The starting design was a 114-residue nanobody modelled against a MoaD/ThiS family protein from Gammaproteobacteria.

Target sequence: MNDLSAASETREVGINLFGGFRQFRKESTLSVNMESTFTVADLRRKVAGVFADDQEALSLLKASAFATDTRVLDETETVPTDVALALLPPVCGG

Starting nanobody: DVQLQESGGGLVQAGGSLRLSCAASGSSGSFYFMGWWRQAPGKEREFVARILNGGVTRLADSVKGRFTISIDSAENTLALQMNRLKPEDTAVYYCFAINLRQYWGQGTQVTVSS

Structure prediction before any mutation:
């Protein structure tokens, strides 16, 4: 039988969508499946897959930050578990 | 450049109340999150409370039921009402705000005497 533990190592990651991202999706949150340990860069790449057919959304994603509700996350850091995540686009006028 | 300025700190007896304010100025627009962290001497910073642009709040367990966070969006001013203060609430309280970047105020001292 194949190794079943590899399939169980992924986890569902929820991301609250802010600002212009709400124009590209009906829901205000996005869920993606990730490996057990991943960086912000990995998460950005996974989310890019979700918006693959929409160049405007991809451009916005490239300009956006991932954060918790108390701090902005660095591109290279491992994404914390057990916290709500936010995808924050640039604010207009700035 | 965004500038955050705290006010309202001071010395108060245990059981008392204080209201902190944080005013935002500069060329930036709206923020997604605003809130408060605190740091007691010799300790790491501790989350206190934050509020979203839609008004949804989160408070640390240590202050739930005693502190209330609010925002006046017309003046872009954040407030922290602190009631039933305890000596362990003694700290420098820092305002923060988040859009693409995280901004911090200079801090305001709160001292709660027993």
């Amino acid at each position: 039988m194949n190794d079943l533990s590899a399939a169980s190592e992924t986890r569902e990651v929820g991301i609250n969508l802010f600002g212009g991202f709400r124009q590209f999706r009906k829901e205000s949150t996005l869920s993606v499946n990730m490996e057990s340990t991943f960086t912000v860069a990995d998460l950005r790449r996974k989310v890019a897959g979700v918006f693959a057919d929409d160049q405007e959304a991809l451009s916005l994603l490239k300009a956006s930050a991932f954060a918790t509700d108390t701090r902005v996350l660095d591109e290279t850091e491992t994404v914390p578990t057990d916290v709500a995540l936010a995808l924050l686009p640039p604010v207009c006028g700035g | 450049d965004v500038q955050l300025q705290e006010s309202g700190g001071g010395l108060v007896q245990a059981g008392g109340s204080l209201r902190l304010s944080c005013a935002a100025s500069g060329s930036s627009g709206s923020f997604y999150f605003m809130g408060w962290w605190r740091q007691a001497p010799g300790k790491e910073r501790e989350f206190v409370a934050r509020i979203l642009n839609g008004g949804v709040t989160r408070l640390a367990d240590s202050v739930k039921g005693r502190f209330t966070i609010s925002i006046d969006s017309a003046e872009n001013t954040l407030a922290l009402q602190m009631n039933r203060l305890k000596p362990e609430d003694t700290a420098v309280y820092y305002c923060f705000a988040i859009n693409l970047r995280q901004y911090w105020g200079q801090g305001t001292q709160v001292t709660v005497s027993s």

All structures and binding changes were computed predictions, and none was measured in the lab. Residues are numbered sequentially along each chain, not by an antibody scheme.

The nanobody sat mainly on target loops. In CDR1, Tyr32 lay against target Phe18, Leu88, Pro89 and Val91 and hydrogen-bonded to the Pro89 backbone, while its neighbour Phe33 met target Phe18, Asp69, Ala86 and Leu88. Arg50 and Arg58 of CDR2 formed salt bridges with target Asp69. Framework residues Trp37 and Phe47 joined Phe96, Ile98 and Gln102 of CDR3 around target Thr70, and the binder's Leu100 covered target Ser64, Ala65, Pro89 and Pro90.

Each mutant carried swaps in the nanobody and was compared with its parent, the best design so far, called the incumbent.

## Mutant 1: Gly29Thr, Ser30Gly, Val56Asp

Gly29 in CDR1 and Val56 in CDR2 had no stable contacts, and Ser30 only grazed target Val91. The three swaps were predicted to help binding, and all were carried forward. Thr29 now rested on target Val91, while Gly30 still grazed it and Asp56 found no partner. The added packing may have helped, but no swap was tested alone.

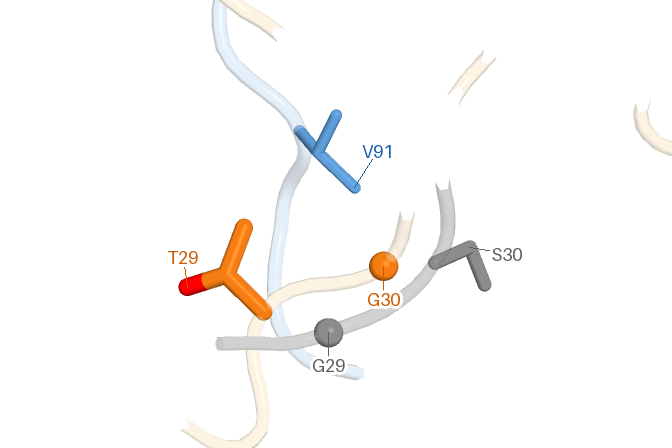
Gly29Thr and Ser30Gly near target Val91, with old side chains in gray, new ones in orange and target residues in blue. Only one of the repeated predictions is pictured each time, with dashes for its possible hydrogen bonds; the text follows the consensus of the predictions, so the two can differ.

## Mutant 2: Phe96Ser, Ile98Pro, Leu100Pro

In CDR3, Phe96 had touched target Thr70, Ile98 target Thr70 through Val72, and Leu100 target Ser64, Ala65 and Pro90. Against the incumbent, this mutant likely lost on predicted binding. The pose shifted: Ser96 lost contact, Pro98 and Pro100 met target Leu88, and binder Tyr32 gave up its hydrogen bond. Prolines restrict the backbone and may have reshaped the loop.

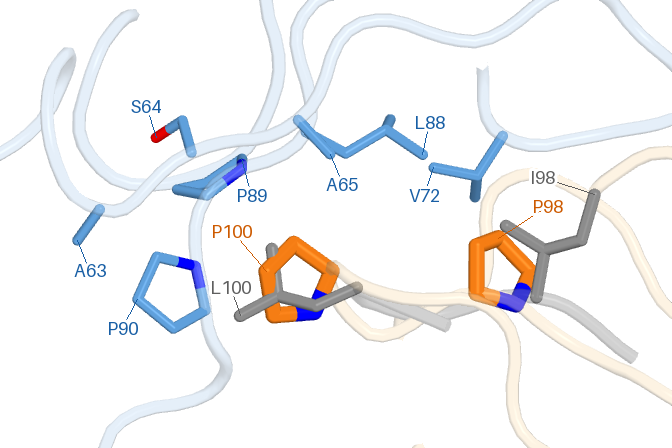
Ile98Pro and Leu100Pro with target Ser64, Ala65, Val72 and Leu88 through Pro90.

## Mutant 3: Arg58Asn

Arg58 in CDR2 had formed a salt bridge with target Asp69. With Arg58Asn in place, the modelled binder appeared to fall far short of the incumbent. Asn58 hardly reached the aspartate. Being shorter and uncharged, it presumably could not stand in for arginine, even with binder Arg50 still present.

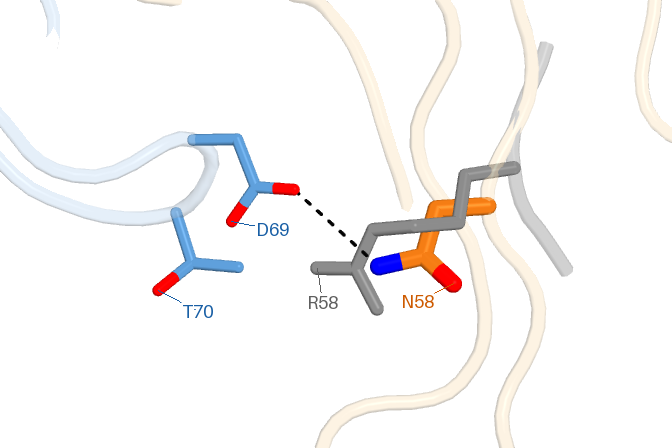
Arg58Asn beside target Asp69 and Thr70.

## Mutant 4: Thr29Tyr, Tyr32Met

Thr29 had rested on target Val91, and Tyr32 had combined hydrophobic packing with its bond to target Pro89. This CDR1 change was predicted to hurt binding badly. No reliable pose emerged. Methionine has neither tyrosine's ring nor its hydroxyl, a plausible cause, though the bulk added at position 29 could also have mattered.

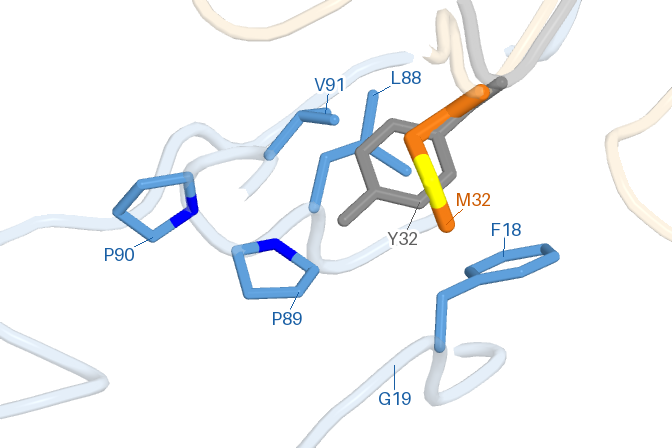
Tyr32Met with target Phe18, Gly19 and Leu88 through Val91.

## Mutant 5: Met34Arg, Gly54Glu

Neither Met34 in CDR1 nor Gly54 in CDR2 had held a lasting contact with the target. Against the incumbent, the pair likely won on computed binding, and both swaps were kept. The new charged side chains had no steady partners on the target either, so the contacts did not explain the gain.

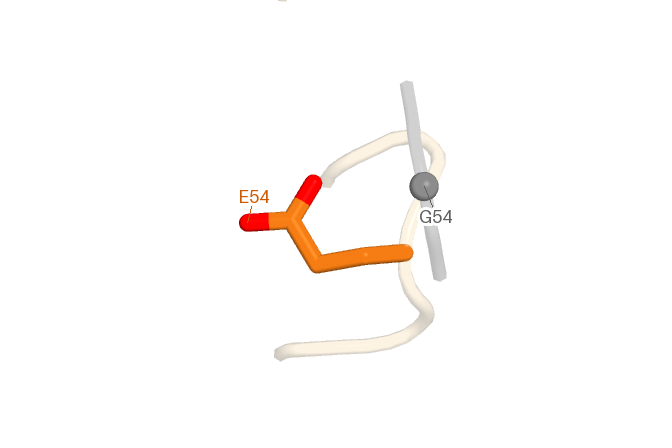
Gly54Glu, with no target residue near enough to draw.

## Mutant 6: Leu100Glu

Leu100 in CDR3 had covered target Ser64, Ala65 and Pro90. With Leu100Glu in place, the binder appeared to match the incumbent in predicted binding, and leucine stayed. Glu100 kept only target Pro90, while binder Gln102 picked up target Val72. Tolerance of a charge suggested a position partly open to solvent.

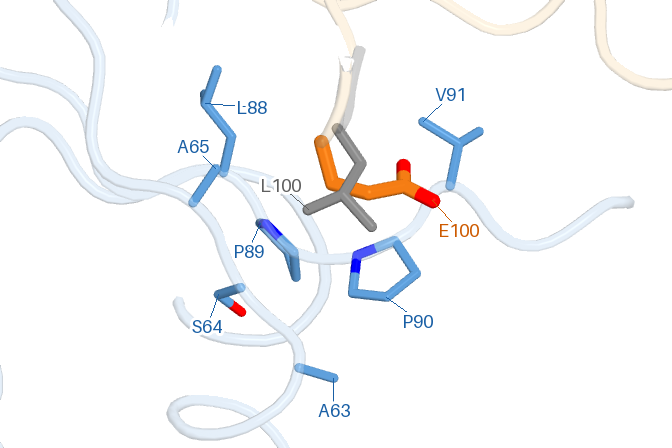
Leu100Glu between target Ala63 through Ala65 and Leu88 through Val91.

## Mutant 7: Phe33Gly, Arg58Ser, Leu100Ile

Phe33 had met target Phe18, Asp69, Ala86 and Leu88; Arg58 had paired with target Asp69; and Leu100 had covered target Ser64, Ala65 and Pro90. The combined change hurt predicted binding severely. Gly33 and Ser58 lost touch with the target, Ile100 retained only target Pro90, and binder Tyr32 lost its hydrogen bond. Judging by Arg58Asn, the missing salt bridge may have been enough to cause the drop.

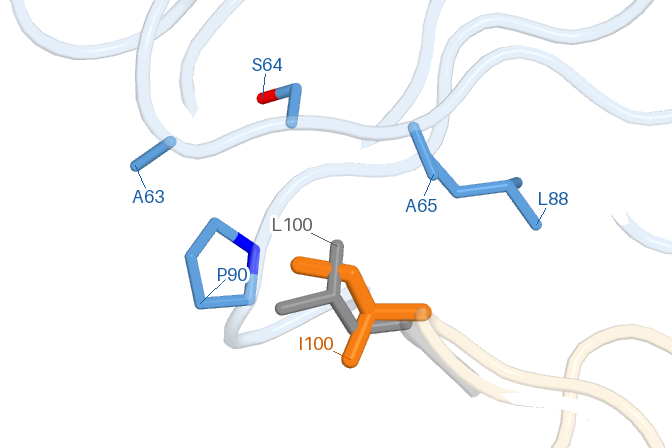
Leu100Ile with target Ser64, Ala65, Leu88 and Pro90.

## Mutant 8: Tyr32Glu, Arg50Leu

Tyr32 had occupied the hydrophobic patch around target Leu88, and Arg50 had formed a salt bridge with target Asp69. Against the incumbent, the mutant likely lost heavily on modelled binding. It could not be placed with confidence. A carboxylate facing nonpolar residues and a leucine facing an acid were both plausible mismatches.

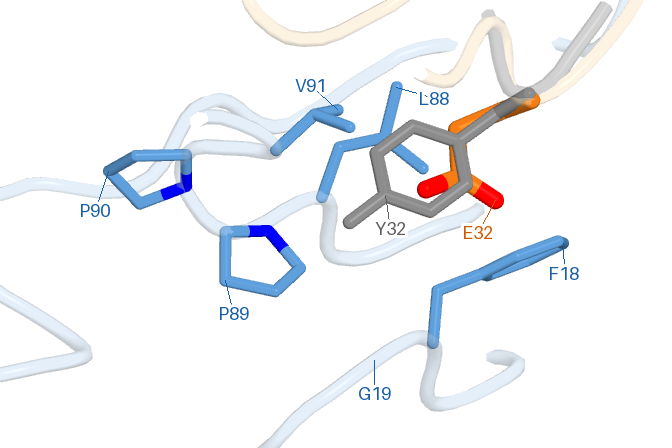
Tyr32Glu laid onto the earlier design's pose, with target Phe18 and Leu88 through Val91.

## Mutant 9: Gly30Arg, Tyr32Arg

Gly30 had just brushed target Val91, part of the patch beneath binder Tyr32. With both arginines in place, the binder was predicted to underperform the incumbent by a wide margin. Its pose was uncertain. Long, charged side chains probably suited this nonpolar surface poorly, though their separate effects were unknown.

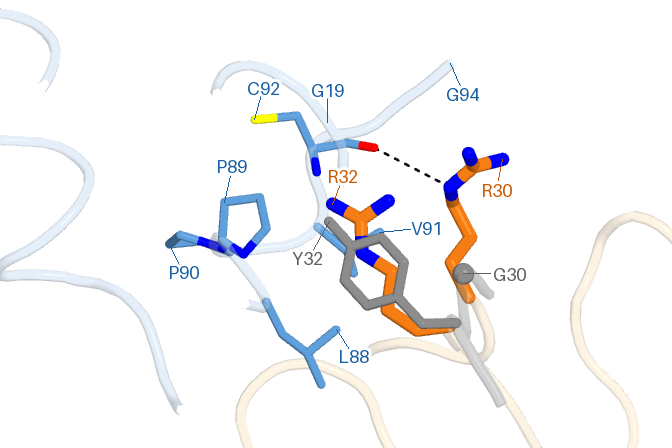
Gly30Arg and Tyr32Arg with target Gly19, Leu88 through Cys92, and Gly94.

## Mutant 10: Gly30His, Arg58Tyr

Gly30 had lain at the edge of target Val91, while Arg58 had engaged target Asp69. The change was computed to hurt binding greatly. It yielded no dependable pose. Tyrosine cannot supply arginine's positive charge, which offered a likely reason without ruling out harm from the histidine.

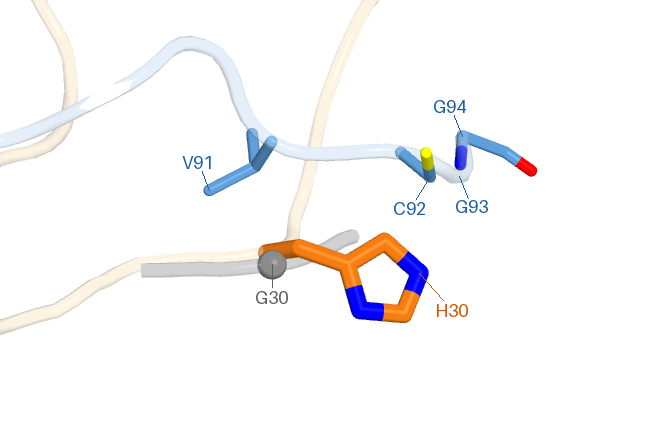
Gly30His near target Val91 through Gly94.

## Mutant 11: Gly30Ser, Ile98Leu

Gly30, here returned to the original serine, had skimmed target Val91, and Ile98 had pressed against target Thr70 and Arg71. Against the incumbent, the pair likely lost a great deal of predicted binding. Ser30 settled on target Val91, and Leu98 touched target Arg71 and Val72 but not Thr70. Side-chain branching at position 98 may have mattered, though such modest contact changes hardly explained so large a loss.

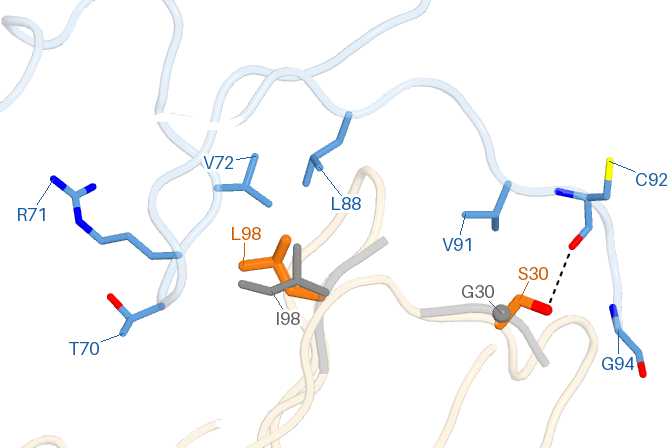
Gly30Ser and Ile98Leu with target Thr70 through Val72, Leu88 and Val91.

## Mutant 12: Phe33Ile

The Phe33 ring in CDR1 had reached target Phe18, Asp69, Ala86 and Leu88. With Phe33Ile in place, the modelled binder appeared to outbind the incumbent, and the swap was carried forward. Ile33 touched only target Asp69, while binder Leu100 gained target Pro89. The smaller side chain perhaps let its neighbours settle better, a reminder that wider contact need not mean a better fit.

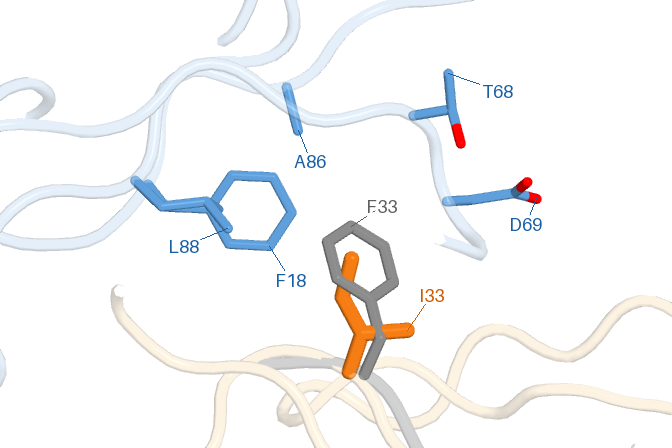
Phe33Ile with target Phe18, Thr68, Asp69, Ala86 and Leu88.

## Mutant 13: Thr29Leu, Arg58Lys, Ile98Trp

In the incumbent, Thr29 grazed target Gly94, Arg58 paired with target Asp69, and Ile98 lay along target Thr70 through Val72. The triple change was predicted to hurt binding sharply. No trustworthy pose resulted. Lysine kept the charge but lacked arginine's forked hydrogen-bonding group, and tryptophan added considerable bulk; either could have contributed.

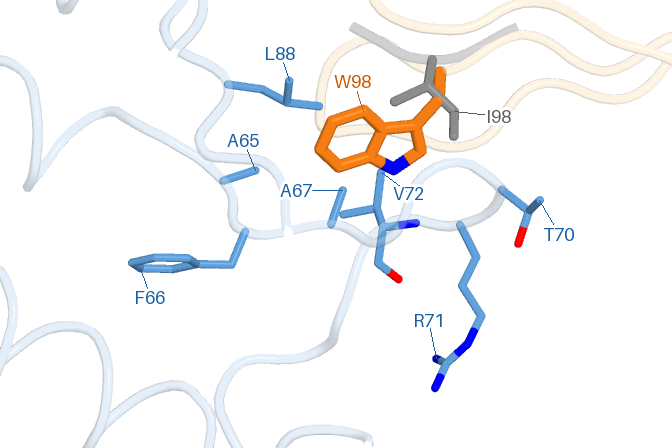
Ile98Trp laid onto the earlier design's pose, with target Ala65 through Ala67 and Thr70 through Val72.

## Mutant 14: Ile98Asn

Ile98 had offered a nonpolar surface to target Thr70, Arg71 and Val72. Against the incumbent, Ile98Asn likely lost by a large margin on computed binding. The binder had no well-defined placement. Asparagine is near isoleucine in size, so the cost of burying a polar amide was a reasonable explanation.

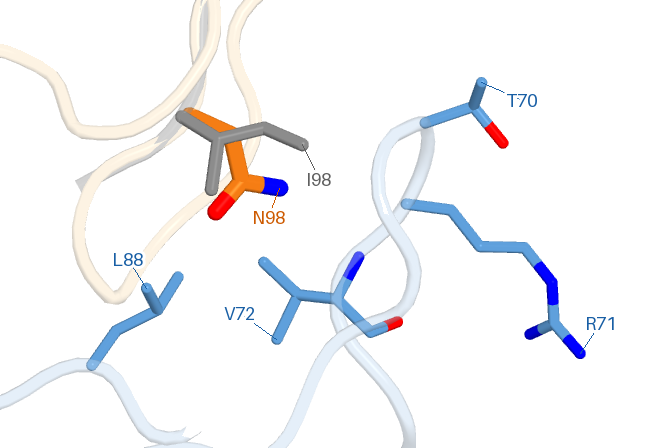
Ile98Asn laid onto the earlier design's pose, with target Thr70 through Val72 and Leu88.

## Mutant 15: Asn53Val

Asn53 in CDR2 had made only glancing contact with target Phe18. With Asn53Val in place, the binder was predicted to roughly match the incumbent, and the swap was not kept. Valine did pack against that ring, but this seemingly peripheral contact brought no clear benefit.

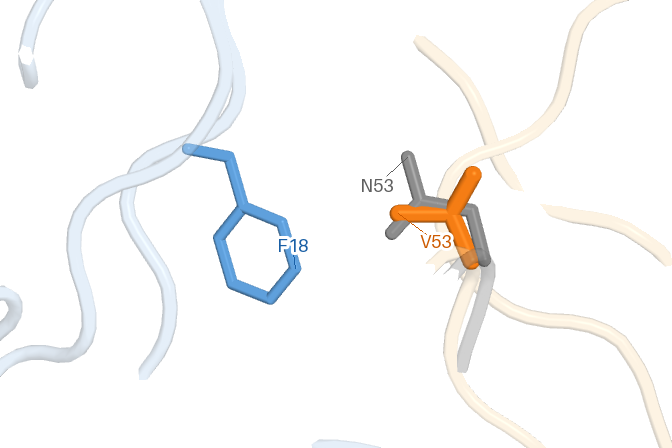
Asn53Val beside target Phe18.

## Mutant 16: Arg58Thr

Arg58 had kept its salt bridge to target Asp69 in each incumbent. The Arg58Thr change hurt predicted binding badly. Thr58 made no stable target contact. As with asparagine, a short, neutral side chain apparently lacked the reach and charge that the aspartate called for.

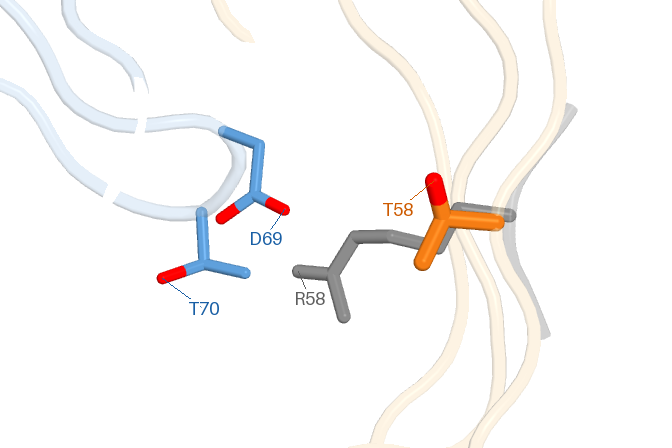
Arg58Thr beside target Asp69 and Thr70.

## Mutant 17: Ile98Trp

Ile98 had fitted against the target loop from Thr70 to Val72. Against the incumbent, Ile98Trp alone likely lost heavily on modelled binding. No pose could be assigned confidently. Tryptophan was probably too large, so hydrophobicity alone seemed insufficient here. This swap could also have accounted for the outcome of mutant 13, leaving the effect of Lys58 unresolved.

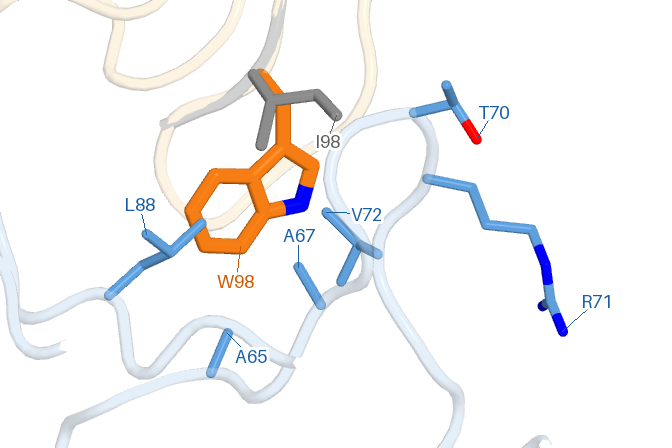
Ile98Trp laid onto the earlier design's pose, with target Ala65, Ala67, Thr70 through Val72, and Leu88.

## Mutant 18: Leu52Pro, Ile98Leu

Leu52 in CDR2 had brushed target Phe18, and Ile98 had spanned target Thr70 through Val72. With both swaps in place, the binder appeared to trail far behind the incumbent in predicted binding. Pro52 packed against target Phe18, but Leu98 lost target Val72, and binder Gln102 lost its hydrogen bond to the target Thr70 backbone. Loosening around that loop may have outweighed gains elsewhere, including a bond from binder Tyr32 to the target Pro90 backbone.

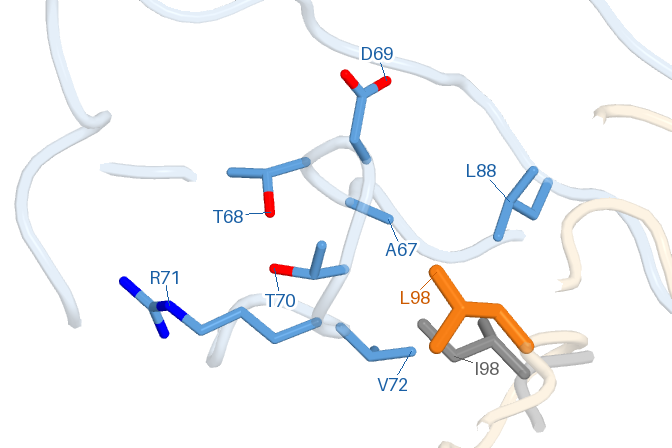
Ile98Leu with target Ala67 through Val72 and Leu88.

## Mutant 19: Leu52Ala, Leu100Phe

Leu52 had lightly touched target Phe18, and Leu100 had rested on target Ser64, Pro89 and Pro90. The change was predicted to hurt binding greatly. Ala52 lost contact, Phe100 kept only target Pro90, and binder Ile98 lost target Val72. Since Glu100 had kept that same proline contact without penalty, the ring's bulk or the trimming of Leu52 seemed the likelier cause.

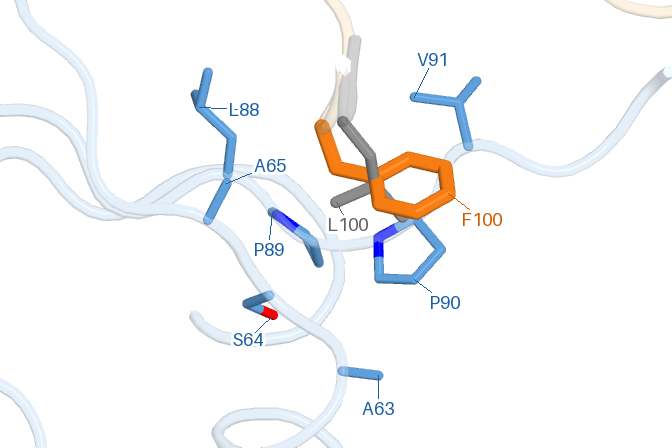
Leu100Phe with target Ala63 through Ala65 and Leu88 through Val91.

## The final design

The best design was mutant 12, carrying Gly29Thr, Ser30Gly, Phe33Ile, Met34Arg, Gly54Glu and Val56Asp. Its interface was modelled with confidence, and its predicted binding was far better than that of the start.

Final nanobody: DVQLQESGGGLVQAGGSLRLSCAASGSSTGFYIRGWWRQAPGKEREFVARILNEGDTRLADSVKGRFTISIDSAENTLALQMNRLKPEDTAVYYCFAINLRQYWGQGTQVTVSS

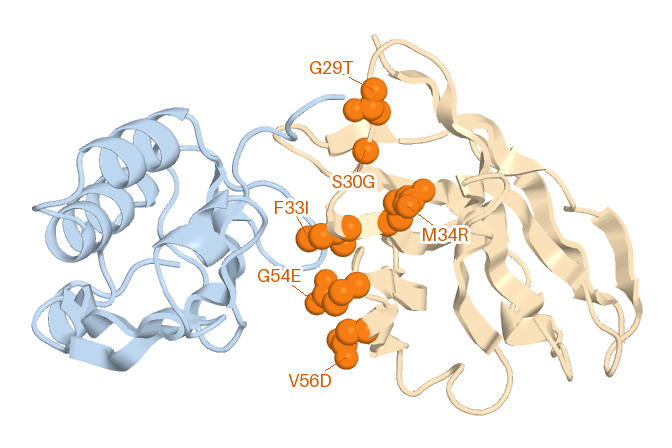
The whole final complex, with the target pale blue, the binder pale orange and side chains that differ from the start as orange spheres.

## What this target wanted

The predictions favored a binder that held the target loop from Asp69 to Val72. Binder Arg50 and Arg58 supplied long, positive side chains for the aspartate, with the clearest evidence at position 58. Binder Trp37, Phe47 and Phe96 set aromatic rings around target Thr70, and binder Gln102 bonded to the loop's backbone, though none of these was varied alone. At binder position 98, compact, hydrophobic isoleucine fared best; even leucine appeared only in mutants that lost heavily.

On the target patch formed by Phe18, Leu88, Pro89 and Val91, the predictions favored keeping the ring and hydrogen bond of binder Tyr32, although it was only ever replaced alongside other swaps. Binder position 33 preferred isoleucine to phenylalanine, while positions 53 and 100 allowed some latitude. The clearest things to avoid were short, neutral residues at 58 and polar or bulky ones at 98, with less direct evidence against charges at 32 and prolines in CDR3.